Side chain replacements in a nanobody against a phage coil-containing protein

The surface this nanobody covers is mostly strand and loop, with a mix of charged, polar and aromatic side chains. It belongs to a coil-containing protein from an unclassified Caudoviricetes phage, and the sequence may be just one domain. All structures and binding effects here are inferred by computation, not observed.

Target: MSKDYKITTNIPHFNLTRFSGGISKGVCLNITKYVSYYESHGLRLTYKEVLQLKESMINFLRNNKGSEEACYQLEKGFTLETKHVKTLITDLHIYLNDPIHK

Starting nanobody: EVQLAESGGGLVEPGGSLRLSCAASGRTSGLDPMGWGRQAPGKQRELVATIDSDGDTDYVDSVKGRFTISRDNAKNTVYLQMNSLKPEDTAVYYCNAILDLGPTSFIRSWGQGTQVTVSS

This is the structural model for those sequences.
Amino acid sequence: MSKDYKITTNIPHFNLTRFSGGISKGVCLNITKYVSYYESHGLRLTYKEVLQLKESMINFLRNNKGSEEACYQLEKGFTLETKHVKTLITDLHIYLNDPIHK
Amino acid sequence: EVQLAESGGGLVEPGGSLRLSCAASGRTSGLDPMGWGRQAPGKQRELVATIDSDGDTDYVDSVKGRFTISRDNAKNTVYLQMNSLKPEDTAVYYCNAILDLGPTSFIRSWGQGTQVTVSS
């Protein structure tokens, strides 16, 4: 728990948490969405997977020419509106450049 | 879906001990890690202890050396041995588990909680 570090995000009901992924995975990112007090859904991503997610979201914005009506499918049942995709790209950029990954 | 059932809470004097148990049922294949959190009055729920399927543990600093988490993978049960209890340990203790759904996807579930009260 002392190794878990919450990253500030402005996306409603979302938490970004940095944690150790063990010897084989290194520092990992949890992206979670609260469903209720008793349940949340999340993605656990390695550094490489965060890079891939960021690039996928940038391509989504490019292919949709900034349409606010499009939604990005982060995972089955786990979608983001375009404005939150832009916010998440910024949050991931900050995470990816954190010195902890050295 | 997974259901988590806590037991073992109660009233104890400072310096006492309690052992919490949490049994998982339902979709229990792939629960990793399991753990305990607690919510004290007026505070947010915090993780207290975790244990993964390899038996690796992690604790919040305030309970290190006093609390021990363990698990029985065959029974899908996790335990929290709490020694040297202090009034500040008073909280509702919640079991939690992560169910992996794919390469990166997971669901975190929490139980209904069991009250632990440390008071003279």

Numbering is sequential along each chain, not by an antibody scheme. In the starting model, the nanobody's CDR3 pairs backbone to backbone with target Ser40, Gly42 and Arg44, while its framework meets target Tyr37, Tyr38 and Met1. Each step modifies the best design so far, called the template, and is compared with it.

Step 1. As long as D32F is included, the nanobody is predicted to outbind the starting design. Neither the aspartate nor the phenylalanine at this CDR1 position touches the target steadily, and nanobody Phe106 actually loses its packing on target Asn30 and Thr32. The contacts don't explain the gain, but Phe32 joins the template.

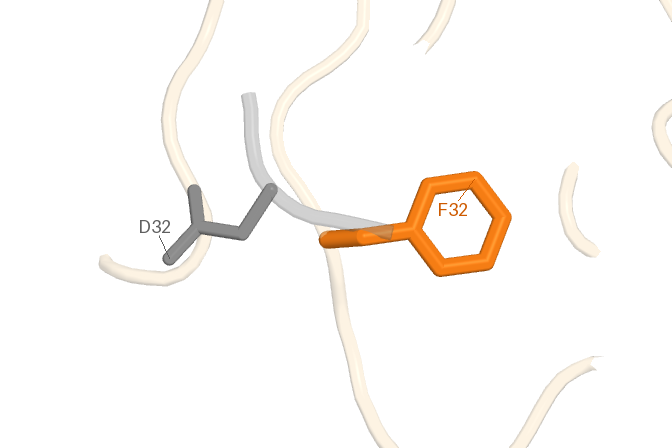
D32F, with the old binder laid onto the new pose, the old side chain gray and the new one orange; target residues, blue in these close-ups, are too distant to appear. Only one of the repeated predictions is pictured each time, with dashes for its possible hydrogen bonds; some don't hold up in repeat predictions, and the text doesn't count them.

Step 2. In terms of binding, D52T+T104R presumably makes the nanobody far inferior to the template. CDR2 position 52 has no steady contact before or after. In CDR3, Arg104 keeps the backbone hydrogen bond to target Arg44 but trades the threonine's packing on Leu45 for a salt bridge with Glu49. That trade hardly explains so large a drop, and neither replacement can be singled out. Both are discarded.

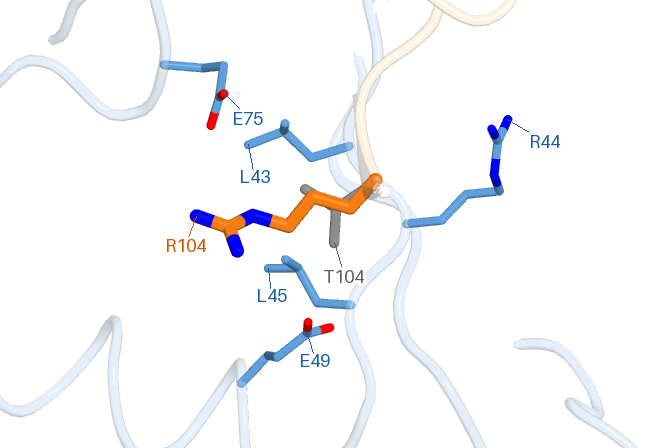
T104R beside target Leu43, Arg44, Leu45, Glu49 and Glu75.

Step 3. Swap in D100G and the nanobody ends up a weaker binder in the model. Asp100 in CDR3 forms a salt bridge with target Arg44, whereas glycine makes no steady contact. Losing the charge pair is the likely cost, and glycine may also loosen the loop. Asp100 stays.

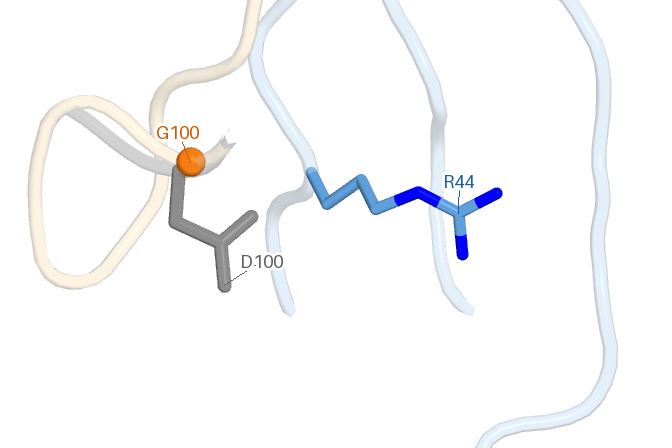
D100G near target Arg44.

Step 4. The I98D+T104R variant shows improved predicted binding. In CDR3, Ile98 only grazes target Arg44, but Asp98 forms a salt bridge with it. Arg104 pairs with target Glu49, this time keeping the packing on Leu45 as well as the backbone bond. The pose shifts, bringing nanobody Leu47 and Thr50 off target Met1 and onto Tyr5 and Phe19, respectively. Charge matching plausibly helps, though the credit belongs to the pair, and both enter the template.

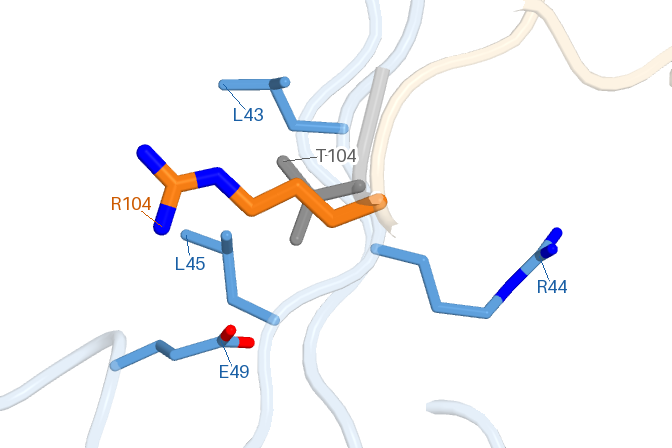
T104R with target Leu43, Arg44, Leu45 and Glu49.

Step 5. For the D98S+R108Y variant, the computed affinity declines. Ser98 gives up the salt bridge to target Arg44. Tyr108, also in CDR3, preserves the backbone bond and packing on target Ser40 and removes a positive charge that sat close to Arg44. Any relief from that repulsion seems outweighed by the lost bridge or the accompanying change of pose. The template stands.

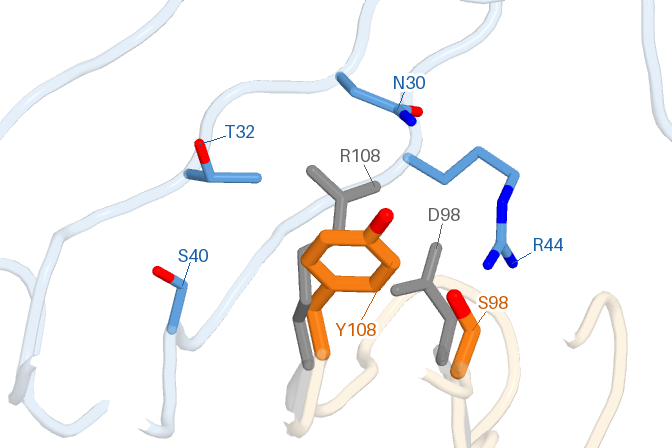
D98S+R108Y among target Asn30, Thr32, Ser40 and Arg44.

Step 6. With T57I included, the nanobody is expected to underperform the template. Neither side chain at this CDR2 position contacts the target steadily, but nearby contacts disappear, including nanobody Asp56's hydrogen bond to the target Gly22 backbone and Asp58's packing on Tyr5. The effect may be indirect, through the shape of the loop. Thr57 stays.

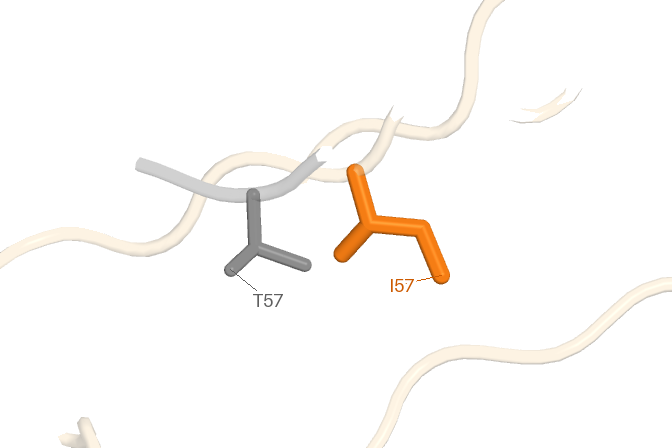
T57I, with no target residue close enough to draw.

Step 7. P33I+D52T presumably makes the nanobody a better binder than the template. In CDR1, Pro33 only brushes target Arg44, whereas Ile33 packs on Phe19. Asp52 had been packing on that ring, and Thr52 makes just glancing contact with it and Gly21. The pose shifts, and nanobody Phe32 now reaches target Phe19 and Arg44. Hydrophobic side chains probably suit the ring better than a carboxylate does. Both replacements are carried forward.

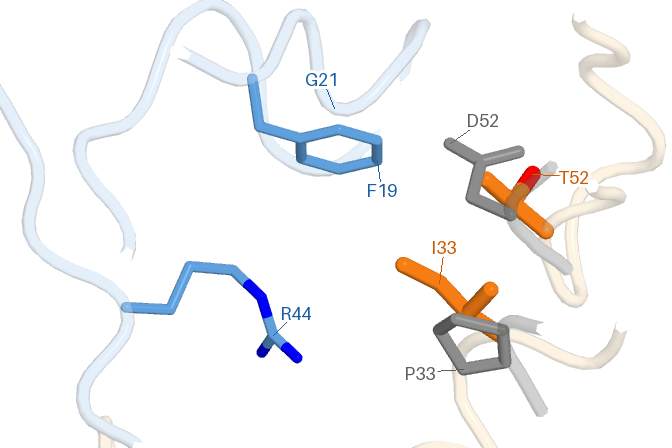
P33I+D52T beside target Phe19, Gly21 and Arg44.

Step 8. Swap in F32D+D98I, restoring two starting residues, and the predicted binding ends up far weaker. Phe32 packs on target Phe19, Lys25 and Arg44, while Asp32 packs only on Ile23, and nanobody Ile33 also loses Phe19. Position 98 scarcely touches Arg44 with either residue in this pose. The disrupted CDR1 packing is a plausible cause, although removing a negative charge near Arg44 may contribute. Neither reversal is kept.

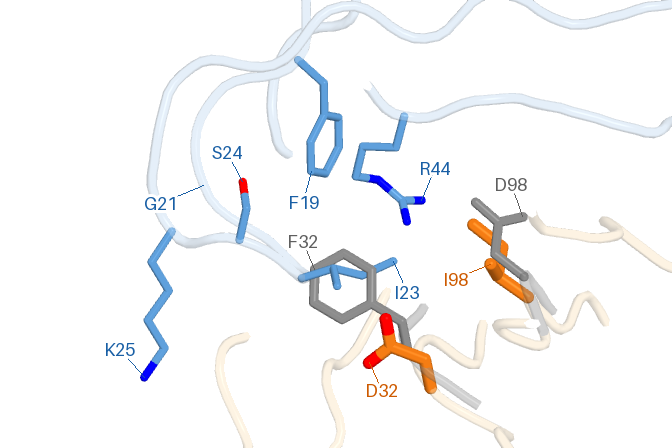
F32D+D98I with target Phe19, Gly21, Ile23, Ser24, Lys25 and Arg44.

Step 9. The D54N+D56Y variant shows reduced binding in the model. Asn54 loses the aspartate's hydrogen bond to the target Ser24 backbone. Tyr56 still packs on target Gly22 but cannot replace the salt bridge to Lys3, and nanobody Phe32 comes off Phe19 and Arg44. This suggests that at least one of these CDR2 carboxylates matters, and both remain in the template.

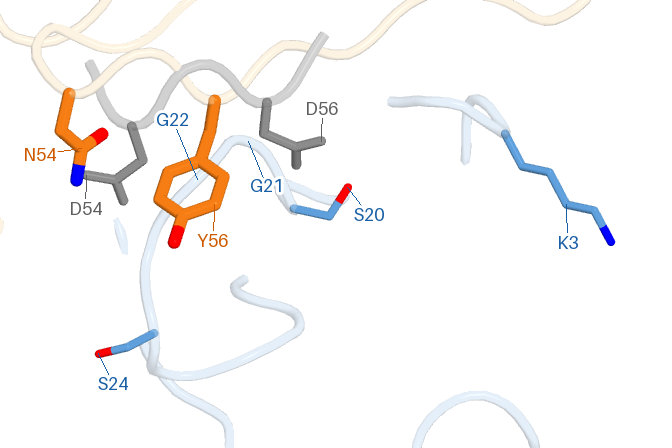
D54N+D56Y near target Lys3, Ser20, Gly21, Gly22 and Ser24.

Step 10. For D54G+D100N, the predicted affinity falls. Gly54 loses the bond to target Ser24. Asp100 by now forms salt bridges with both target Lys25 and Arg44, whereas the similarly shaped but neutral Asn100 only skims Arg44. Together with step 3, that suggests the charge itself counts, though position 54 may share the blame. The pair is dropped.

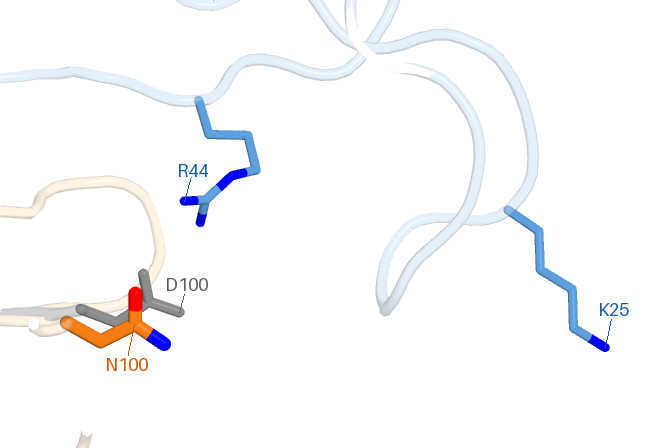
D100N beside target Lys25 and Arg44.

Step 11. As long as D54N+F106V is included, the nanobody is expected to fall far short of the template. In the template, CDR3's Phe106 packs on target Asn30, Thr32, Gly42, Leu43 and Arg44 and bonds to the Gly42 backbone, while Asp54 bonds to Ser24. The variant has no reliable pose, so its contacts can't be read. Valine is probably too small for the ring's site, but it isn't tested alone. The template is unchanged.

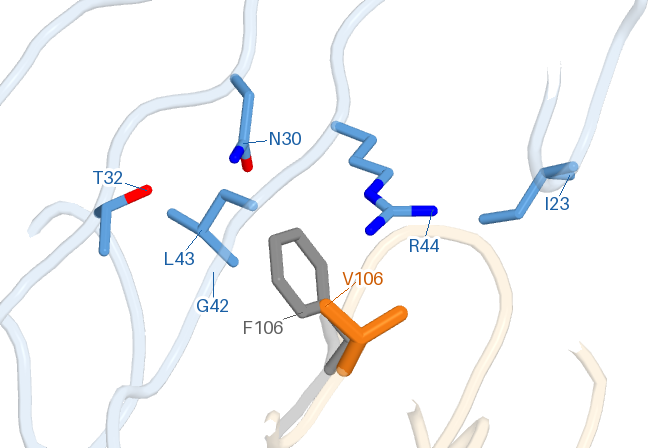
F106V with target Ile23, Asn30, Thr32, Gly42, Leu43 and Arg44.

Step 12. As a binder, the F32D+T52D variant is presumably inferior to the template. Asp32 exchanges the ring's packing on target Phe19, Lys25 and Arg44 for a marginal touch on Arg44. Position 52 stays at the fringe, near target Gly21, and nanobody Asp56 loses its bridge to Lys3. The result fits a preference for phenylalanine at 32, without isolating it. Phe32 and Thr52 stay.

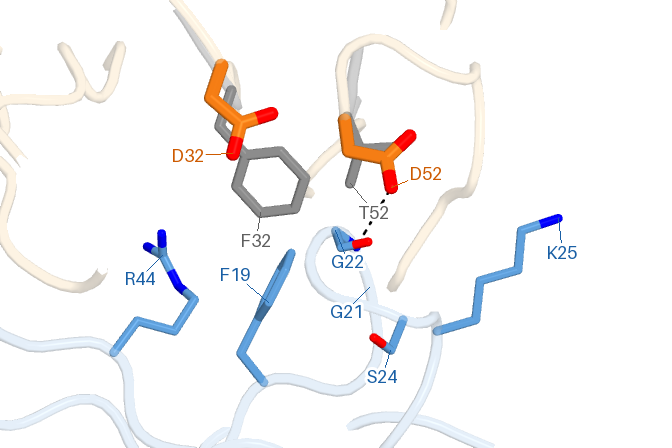
F32D+T52D near target Phe19, Gly21, Gly22, Ser24, Lys25 and Arg44.

Step 13. Swap in P103V and the modelled nanobody binds about like the template. Neither residue at this CDR3 position has a steady target contact, which may be why the change is tolerated. Elsewhere, nanobody Thr50 gains packing on target Phe19 as Phe32 loses it. With no clear advantage, Pro103 stays.

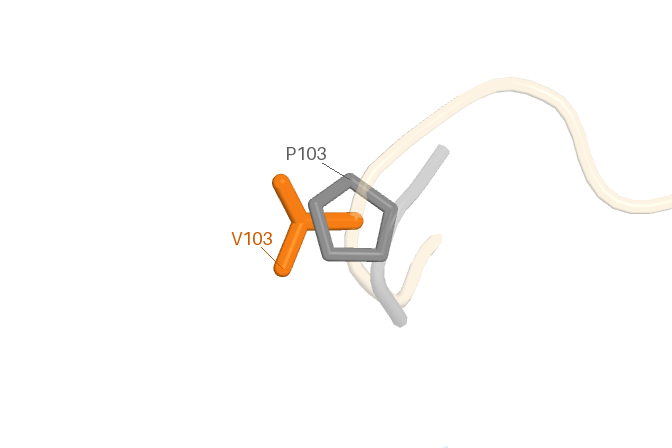
P103V, with no target residue near enough to show.

Step 14. The D54E+R108I variant shows essentially unchanged predicted binding. Glu54 still hydrogen-bonds to target Ser24, and Ile108 keeps the backbone bond to Ser40, which needs no particular side chain. Nanobody Arg104 gains packing on target Glu49, while Asp56 loses its bridge to Lys3. Both positions look tolerant, although opposing effects could be cancelling. The template is retained.

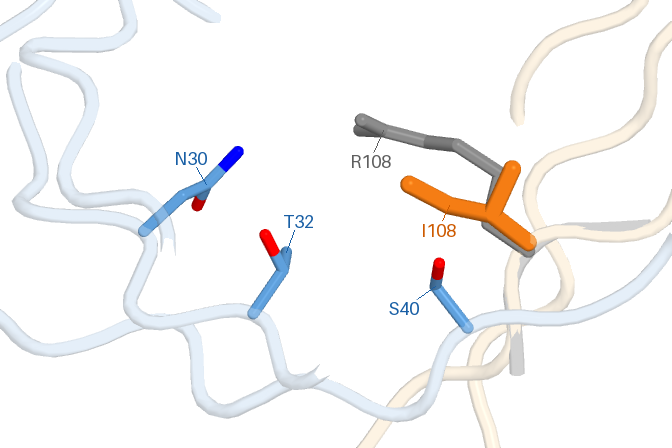
R108I beside target Asn30, Thr32 and Ser40.

Step 15. For the F106L variant, the computed affinity drops sharply, and the model settles on no trustworthy pose. This isolates position 106. Leucine is hydrophobic too, but it probably can't reproduce the broad, flat contact that the ring makes across target Asn30, Thr32 and Gly42 to Arg44. Phe106 stays.

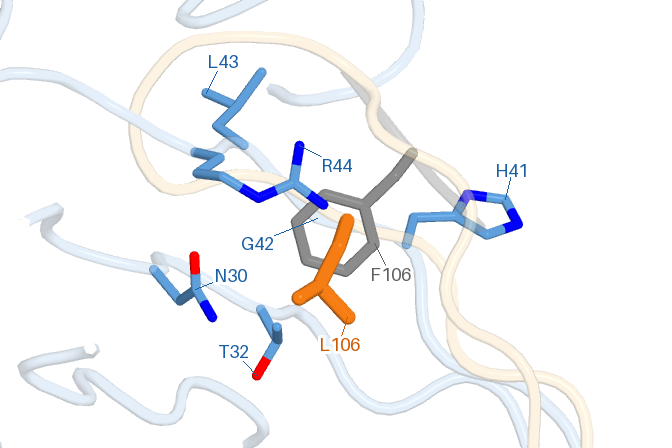
F106L, laid onto the template's pose, with target Asn30, Thr32, His41, Gly42, Leu43 and Arg44.

Step 16. With T50I+F106Y included, the nanobody is predicted to underperform the template by a wide margin. CDR2 position 50 moves from target Met1 to Phe19, while nanobody Phe32 and Ile33 both lose that ring. Tyr106 keeps the contacts with target Gly42, Leu43 and Arg44, but exchanges packing on Asn30 and Thr32 for a hydrogen bond to Asn30. The hydroxyl may fit poorly, or Ile50 may displace CDR1; the pair can't tell us which. Neither is kept.

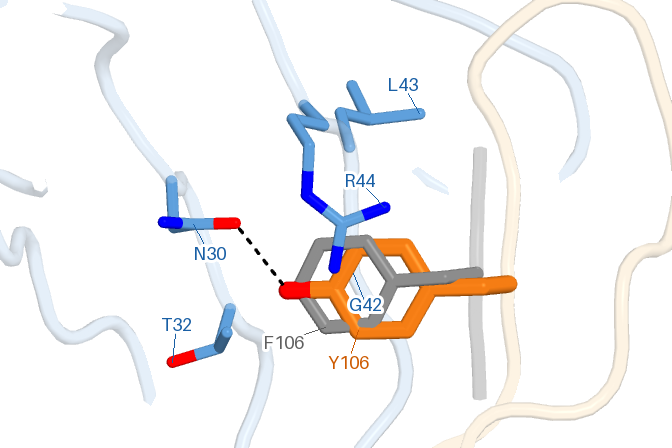
F106Y with target Asn30, Thr32, Gly42, Leu43 and Arg44.

The best design overall is the template from step 7, carrying D32F+P33I+D52T+I98D+T104R. It is predicted to bind far better than the starting nanobody, with a confidently modelled interface.

Final nanobody: EVQLAESGGGLVEPGGSLRLSCAASGRTSGLFIMGWGRQAPGKQRELVATITSDGDTDYVDSVKGRFTISRDNAKNTVYLQMNSLKPEDTAVYYCNADLDLGPRSFIRSWGQGTQVTVSS

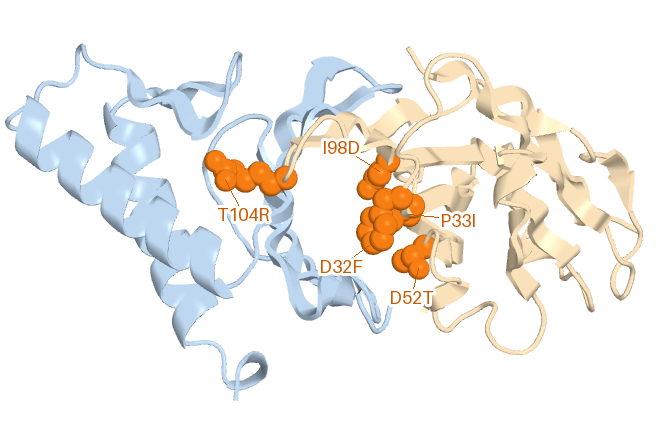
The whole final complex, with the target pale blue, the nanobody pale orange and the side chains that differ from the start as orange spheres.

So what does this target want? The predictions favor a CDR3 that pairs with the backbone of target Ser40, Gly42 and Arg44 and presents phenylalanine at nanobody position 106. They also favor hydrophobic CDR1 residues, Phe32 and Ile33, against target Phe19. Framework Gln39, Arg45, Tyr94 and Trp110 hold target Tyr37 and Tyr38, though no step tests them.

Around that core, the models favor matched charges: nanobody Asp100 against target Lys25 and Arg44, Asp56 against Lys3, and Arg104 against Glu49 and Glu75. Position 54 seems to suit an acid that can bond to target Ser24. Asp98 is part of the best combination, although its salt bridge does not persist in the final pose.

Positions 103 and 108 appear to leave some freedom. The predictions argue against smaller aliphatic residues at 106, neutralizing Asp100, aspartate at 32 and isoleucine at 57, and tyrosine at 106 remains suspect. Context matters too: D52T and T104R fare very badly together early on, yet both belong to the design with the best predicted binding.